Side-chain replacements in an antibody Fv against ThiS

The target was the sulfur carrier protein ThiS from Micrococcales: MTDREHPPTIVLNGEHHELPGATSALDLIADVTGRELQTDGTPADGGRLGIALAVDGEVIRRGAWSGFALADGHTVDIVTAVQGG

The starting binder was this antibody Fv: VH: EVQLVQSGAEVKKPGASVKVSCKASGYTSHFQNMHWVRQAPGQGLEWIGYISPQTGSTTYRRKFQGRVTMTADTSTSTVYMELSSLRSEDTAVYYCARSNYLIFYFRYWGQGTLVTVSS VL: DVQVTQSPSSLSASVGDRVTITCRSSQSIDDFFGGYDLSWYLHKPGKAPQLLIYEVSLRASGVPDRFSGSGSGTDFTLTISSLQPEDFATYYCQQSYNSIVTFGQGTKVEIK

Predicted starting complex, target first:
């Protein structure tokens, strides 16, 4: 009999979101941007991707996204395209 | 394949409200926003605002603040836009359009709903 | 809000012509992390708008390679390298800097 656990839930940019099952940081970034990403976190579509990712306050570098499993209770901050002042 | 199907054309009198629905089918992304864009006769495309259906969060263009309300029913994959205090200038085709959560480009559009406001 | 202004407002061209439409934003919309939220759409009467180009230069799926986009900062260009009969339409650029969307006023492309 399977456990009756709810789906994993993260806080993404201050809002609660249920994850669609086992989700890496790479999977999340691809989903929220609509970009096809290679395993090293670079876009396969030939453009640029202006994303920095932090999980529980720790920056996760682009090369590590594919190996970083998101878990219930993670606080995820994604910083997108804002011109620096 | 994602499809967005909107409710049918509406004819309204000035001062009334209209509520347009947009039902999504064929899922391609878990995180997304639903936007509303209108085009009045002889005019260009005008963005109204969006809703994040998963969270209920909304952002409206200032011009529409106070007259527009967007809601979502996730159980039916349907988003609604209600525009109140209608005027003849609100006569337009209203489109829903879907973007990803963080990057706003609109690959998927509804077929449009003509709203006519006339006395 | 960032405004975008298209030029020209309309043009007439023949099948096979190279067509260039420009879009200028009221301020820079590029970011240092990549990705400019600048897109181009084709719109014909009675139909929903169709995405052509996103992120300045990326063609949407199914869009012919005669369509290309370029630009940075405040100046962006849509180019149709060889105009086809089905390319009669009004074209719109669109930006979404800081999650506020604005469209250009449109460029109507008519065949001679």
């Amino acid at each position: 009999m399977t456990d009756r656990e709810h789906p994993p839930t993260i806080v993404l940019n201050g809002e609660h979101h249920e994850l669609p099952g086992a989700t890496s940081a790479l999977d999340l970034i691809a989903d929220v941007t609509g970009r096809e990403l290679q395993t090293d976190g670079t876009p396969a579509d030939g453009g640029r991707l202006g994303i920095a990712l932090a999980v529980d306050g720790e920056v996760i570098r682009r090369g590590a996204w594919s190996g970083f499993a998101l878990a219930d209770g993670h606080t995820v901050d994604i910083v997108t395209a804002v011109q620096g002042g | 394949e994602v499809q967005l199907v909107q409710s049918g054309a509406e004819v309204k009198k000035p001062g009334a409200s209209v509520k347009v629905s947009c039902k999504a089918s064929g899922y391609t992304s878990h995180f997304q926003n639903m936007h509303w864009v209108r085009q009045a006769p002889g005019q260009g495309l005008e963005w109204i605002g969006y809703i994040s259906p998963q969270t209920g969060s909304t952002t409206y263009r200032r011009k529409f603040q106070g007259r527009v309300t967007m809601t979502a029913d996730t159980s039916t994959s349907t988003v609604y836009m209600e525009l109140s205090s209608l005027r003849s200038e609100d006569t337009a085709v209203y489109y829903c359009a879907r973007s990803n959560y963080l990057i706003f480009y609109f690959r998927y559009w509804g077929q449009g709903t003509l709203v006519t406001v006339s006395s | 809000d960032v405004q975008v202004t298209q030029s020209p407002s309309s043009l007439s061209a023949s099948v096979g012509d190279r067509v260039t439409i420009t879009c200028r934003s009221s301020q820079s919309i590029d970011d240092f992390f990549g990705g400019y939220d600048l897109s181009w759409y084709l719109h014909k009467p009675g139909k929903a708008p169709q995405l052509l180009i996103y992120e300045v230069s990326l063609r949407a799926s199914g869009v012919p390679d005669r369509f290309s986009g370029s630009g940075s900062g405040t100046d962006f260009t849509l180019t149709i390298s060889s105009l086809q009969p089905e390319d009669f339409a009004t074209y719109y650029c669109q930006q979404s800097y800081n999650s506020i969307v604005t469209f250009g006023q449109g460029t109507k492309v008519e065949i001679k």

The site on ThiS took in strand and loop residues from L12 to P20, a helix carrying L28, D31, V32 and T33, and the G34 and R35 that follow it. It extended to target residues around R48 and between I78 and Q83. Binder residues are marked VH or VL, and numbering is sequential along each chain.

Every structure and binding effect described here came from prediction, and none was measured. Each mutant was built on the best design so far, the baseline, and compared with it.

We began with VH F31G and VL L58I. The phenylalanine, in CDR-H1, lay against target H17, L28, D31 and V32, with its backbone hydrogen-bonded to D31. The leucine, in CDR-L2, touched target G47. This mutant scored far below the baseline, and no reliable pose emerged. Glycine has no side chain to cover that partly hydrophobic patch, which probably mattered more than exchanging leucine for its isomer.

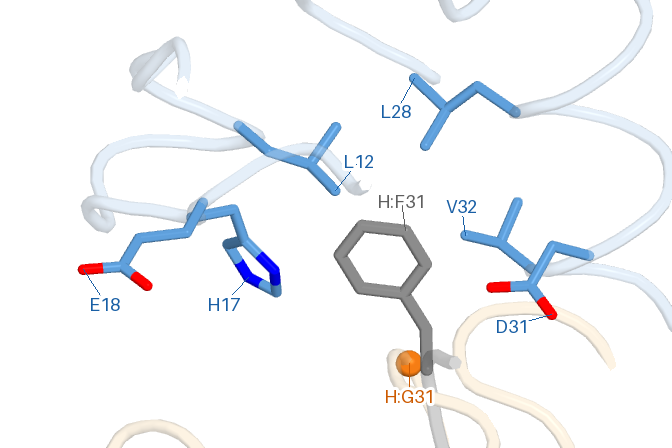
VH F31G near target H17, L28, D31 and V32, with the old side chain gray, the new residue orange and target residues blue. These views use one predicted model apiece and draw its polar contacts as dashes; the text follows the consensus of the predictions, so the two can differ.

Next came VH H30M with VL L58R. The CDR-H1 histidine hydrogen-bonded to the backbone of target E18, rested on P20 and bonded to D31 through its own backbone, while the leucine again met target G47. The pair scored below the baseline. The complex could not be modelled with confidence, and either the lost ring or the added charge may have been responsible.

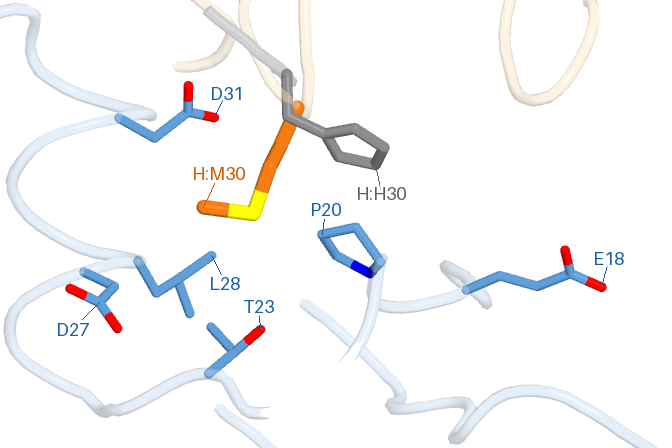
VH H30M beside target E18, P20 and D31.

The third mutant combined VH S29G and VL Y97F. The serine hydrogen-bonded to target D31, and the CDR-L3 tyrosine only grazed target Q83. It scored about level with the baseline and was not kept. Glycine just brushed D31 and phenylalanine made no lasting contact, suggesting that neither hydroxyl had contributed much.

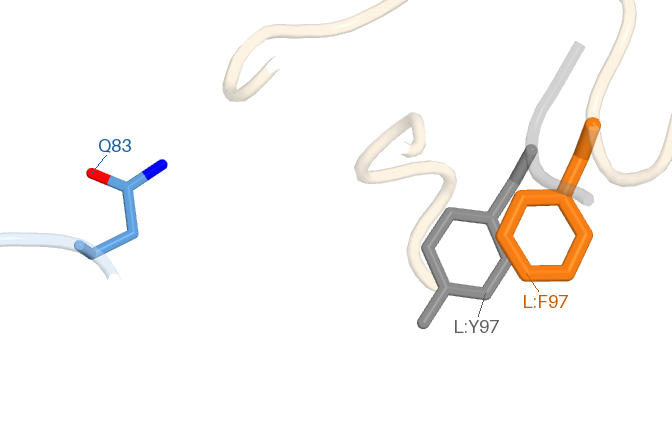
VL Y97F with target Q83.

VH N100L was then paired with VL D30H. In CDR-H3, the asparagine hydrogen-bonded to the backbone of target D31 and lay against T33 and G34. The aspartate skimmed target Q83. The result scored far below the baseline and had no dependable pose. Leucine cannot donate a hydrogen bond to the exposed carbonyls at a helix end, a plausible cause, though it was not tested alone.

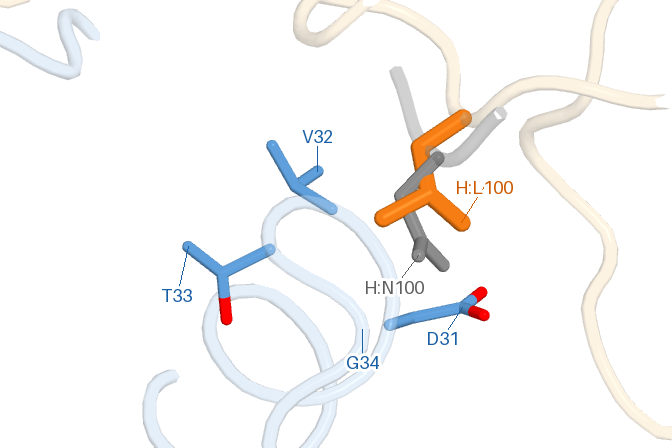
VH N100L beside target D31, V32, T33 and G34.

Another mutant carried VH F31D and VL Y36F, changing the ring that covered target H17, L28 and V32 and a tyrosine at the fringe of target R48. It scored far below the baseline, with its placement uncertain. Burying a carboxylate against nonpolar side chains is costly, so the aspartate was the likelier problem.

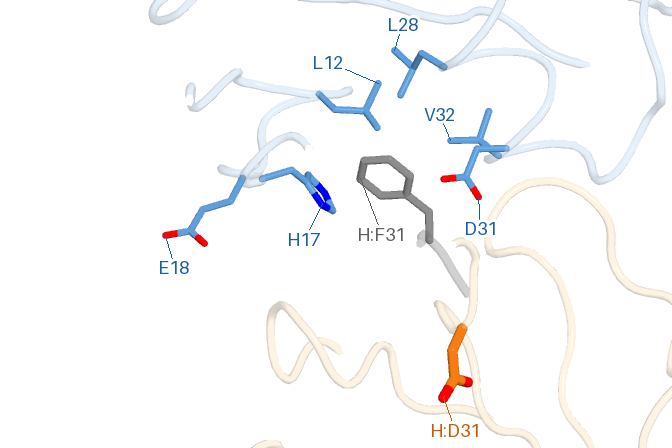
VH F31D, overlaid on the earlier pose, among target H17, L28, D31 and V32.

We turned to VH Y105R and VL F32L. The CDR-H3 tyrosine hydrogen-bonded to the backbone of target G34, whereas the CDR-L1 phenylalanine had no stable partner. This mutant scored above the baseline, and both replacements were carried forward. Arginine bonded to the backbone of target T33, despite the nearby positive charge of R35, and the leucine's backbone bonded to target T80. VL Y54 gained a hydrogen bond to target D45, while VH Y101 lost its backbone bond to target V32. Arginine may suit the partial negative charge at the helix end, but the new VL contacts could also explain the gain.

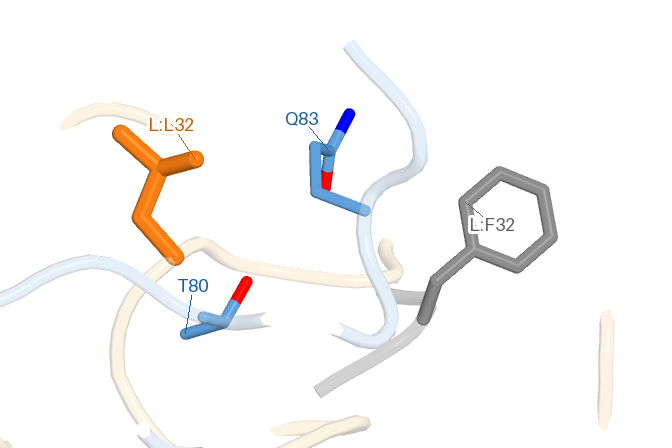
VL F32L near target T80 and Q83, with the old binder overlaid on the new pose.

VL G35S and VL D37Y both fell in CDR-L1, where the glycine scarcely reached target R48 and the aspartate had no regular contact. Together they scored above the baseline and became part of it. Serine held no contact, tyrosine brushed target T80, and VL E55 settled against target R35. These contacts explained little, so the effect may have been indirect.

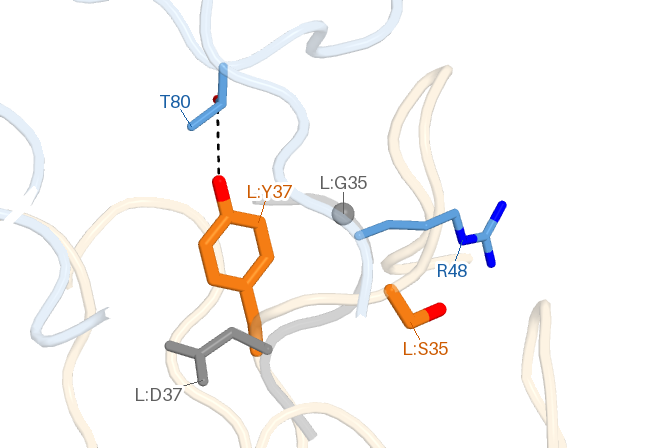
VL D37Y and VL G35S with target R48 and T80.

The following mutant had VH Y101S and VL L32V. The tyrosine lay across target L12, H17 and V32 and hydrogen-bonded to E15 and H17. In this baseline, the leucine only grazed target A81 and Q83. The mutant scored far below the baseline, and no trustworthy pose was found. Serine was probably too small and polar to cover the same surface.

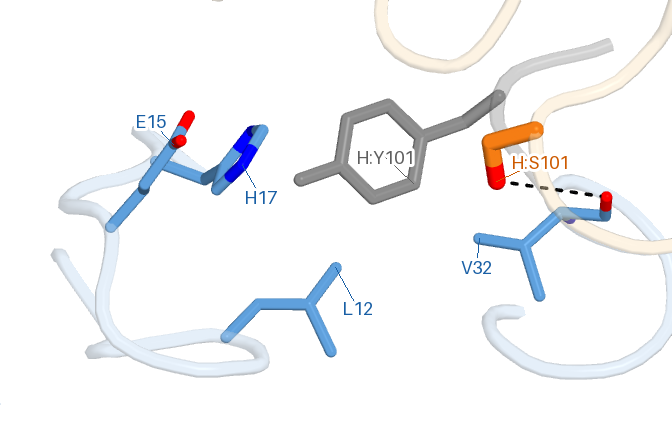
VH Y101S among target L12, E15, H17 and V32.

VH H30K and VL L32S replaced the histidine at target E18 and P20 and the leucine near target A81 and Q83. This combination scored far below the baseline. Lysine hardly reached E18, and serine found no steady partner. Hydrogen bonds also disappeared between VH F31 and target D31, and between VH Y101 and target E15 and H17. A flexible, charged chain in place of the ring may have unsettled its neighbours.

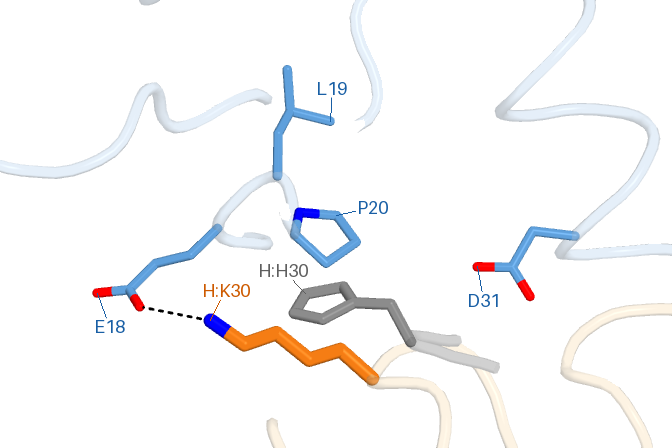
VH H30K beside target E18, L19, P20 and D31.

Then came VH H30Y with VH S52E. The histidine still met target E18, P20 and D31, and the CDR-H2 serine had no consistent contact. The mutant scored far above the baseline and took its place. Tyrosine lay along target E18, L19 and P20 and kept the backbone bond to D31. Glutamate pressed against target H17 and hydrogen-bonded to it, although close to the negative E15. VH F31 traded target L12 for L19, and VH Y101 lost its hydrogen bonds to target E15 and H17. Broader ring packing and a new partner for H17 probably outweighed those losses, but their shares could not be separated.

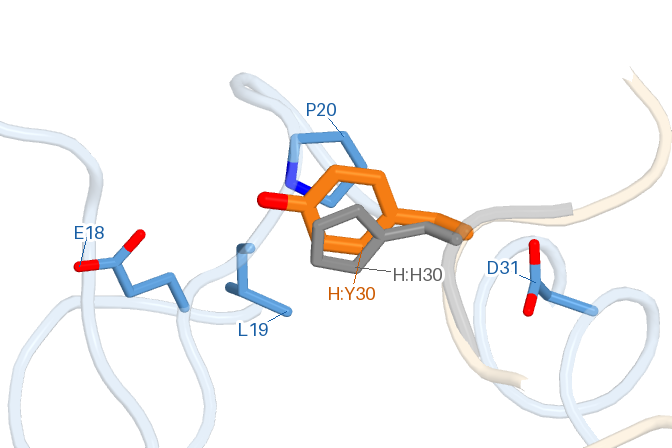
VH H30Y beside target E18, L19, P20 and D31.

On that baseline came VH F31I and VH R105K. The phenylalanine now contacted target H17, L19, L28, D31 and V32, and the arginine bonded to the backbone of target T33 and G34. The pair scored far below the baseline. Isoleucine retained only H17 and the backbone bond to D31, and lysine bonded only to G34. Contacts gained elsewhere, including VH Y30 with target D27, evidently did not compensate. Keeping hydrophobicity and charge seemed insufficient without the flat ring or the forked guanidinium group.

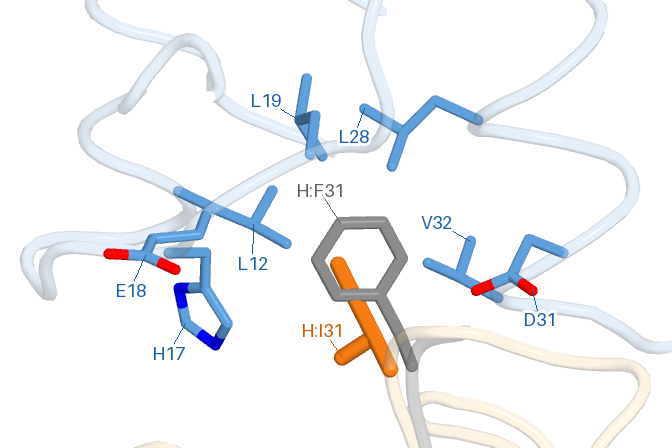
VH F31I among target H17, L19, L28, D31 and V32.

VH S57D and VL E55S altered a serine hydrogen-bonded to target E15 and a glutamate in a salt bridge with target R35. Their mutant scored far below the baseline and could not be placed reliably. The likely reason was electrostatic, since aspartate would face another acid while R35 lost its countercharge.

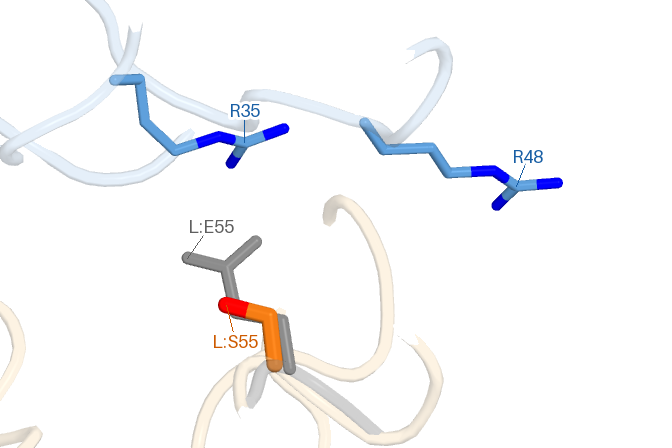
VL E55S, overlaid on the earlier pose, near target R35 and R48.

In the next mutant, VH F31H changed the ring between the target's strand and helix, and VH S57Y changed the serine bonded to target E15. It scored far below the baseline, leaving no convincing pose. Histidine may have been too polar for the patch, or tyrosine too bulky beside E15.

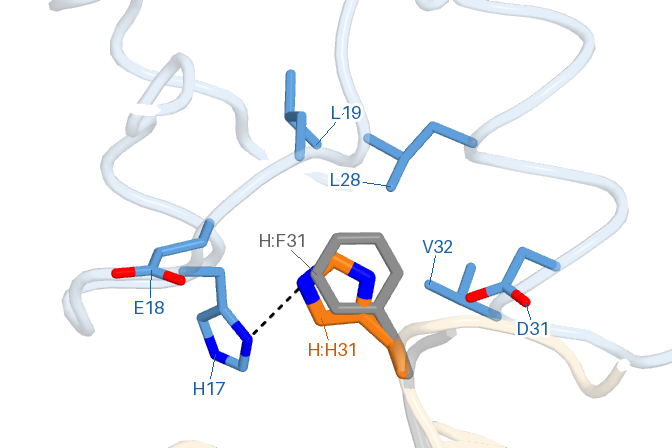
VH F31H among target H17, L19, L28, D31 and V32.

VH I103L and VL L32P involved an isoleucine resting on target T33 and a leucine that by now lay against target A81, V82 and Q83. These scored below the baseline. The new VH leucine still met T33, but proline reached only A81. That reduced coverage, perhaps with a stiffer loop, was the more apparent cost.

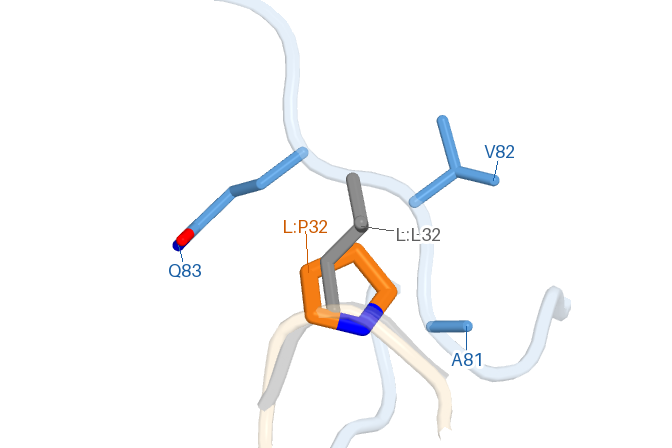
VL L32P beside target A81, V82 and Q83.

VH F31V and VH Y101N replaced rings that shared target V32, the first also covering L19 and L28 and the second L12. The mutant scored far below the baseline. Its pose was unresolved, but the smaller side chains would be expected to leave much of this hydrophobic surface uncovered.

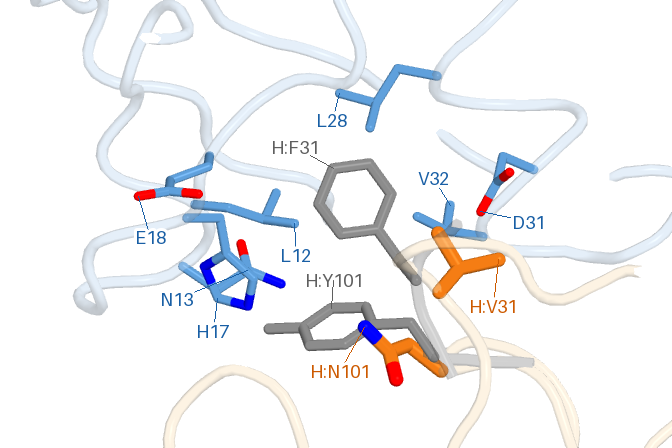
VH F31V and VH Y101N, overlaid on the earlier pose, near target L12, H17, L28 and V32.

VH Y101L came with VL L32S, changing the tyrosine on target L12 and V32 and the leucine on target A81 to Q83. This mutant scored below the baseline. The VH leucine touched V32 and bonded to it backbone to backbone but missed L12, while serine only skimmed A81 to Q83. VH F31 lost target V32 and VL F33 lost its bond to target R48, though contacts appeared with target E18 and I78. The drop was smaller than with serine or asparagine at VH 101, hinting that nonpolar bulk helped, although the accompanying replacements differed.

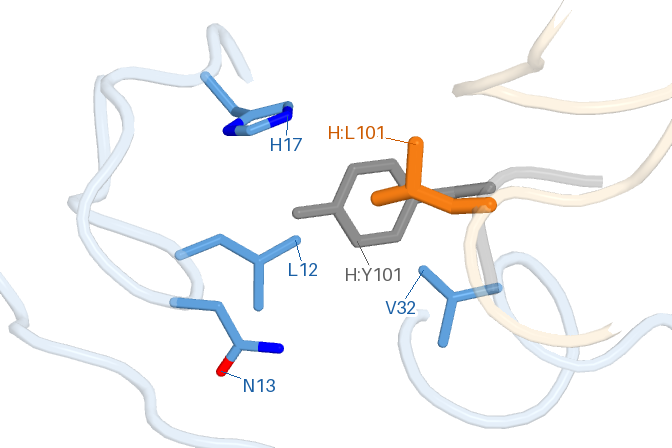
VH Y101L near target L12, N13, H17 and V32.

The best design overall carried VH H30Y, S52E and Y105R with VL F32L, G35S and D37Y. It scored far above the start, and its interface was predicted with confidence.

Its sequence was: VH: EVQLVQSGAEVKKPGASVKVSCKASGYTSYFQNMHWVRQAPGQGLEWIGYIEPQTGSTTYRRKFQGRVTMTADTSTSTVYMELSSLRSEDTAVYYCARSNYLIFRFRYWGQGTLVTVSS VL: DVQVTQSPSSLSASVGDRVTITCRSSQSIDDLFGSYYLSWYLHKPGKAPQLLIYEVSLRASGVPDRFSGSGSGTDFTLTISSLQPEDFATYYCQQSYNSIVTFGQGTKVEIK

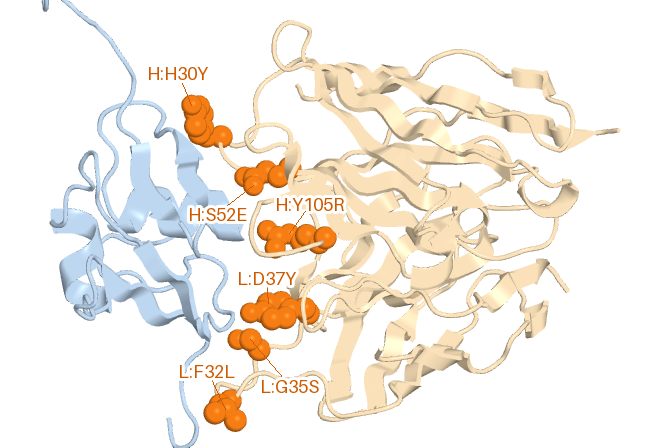
The whole final complex, with the target pale blue, the binder pale orange and side chains that differ from the start as orange spheres.

So what did this target want? Because replacements came in pairs, the preferences at single positions remained inferences. The predictions favored aromatic cover across the target's strand and helix: tyrosine at VH 30 along E18 to P20, phenylalanine at VH 31 over H17, L19, L28 and V32, and tyrosine at VH 101 on L12 and V32. At the helix end they favored hydrogen-bond donors to the target backbone, asparagine at VH 100 and arginine at VH 105, with nonpolar VH L102 and I103 alongside.

Around that core, the predictions favored glutamate at VH 52 for target H17, a small neutral serine at VH 57 for target E15, an acid at VL 55 for target R35, and leucine at VL 32 along target A81 to Q83. They disfavored smaller or more polar residues at VH 31 and 101, flexible chains at VH 30, shorter side chains at VL 32, and giving up the bonds at the helix end or the salt bridge to target R35.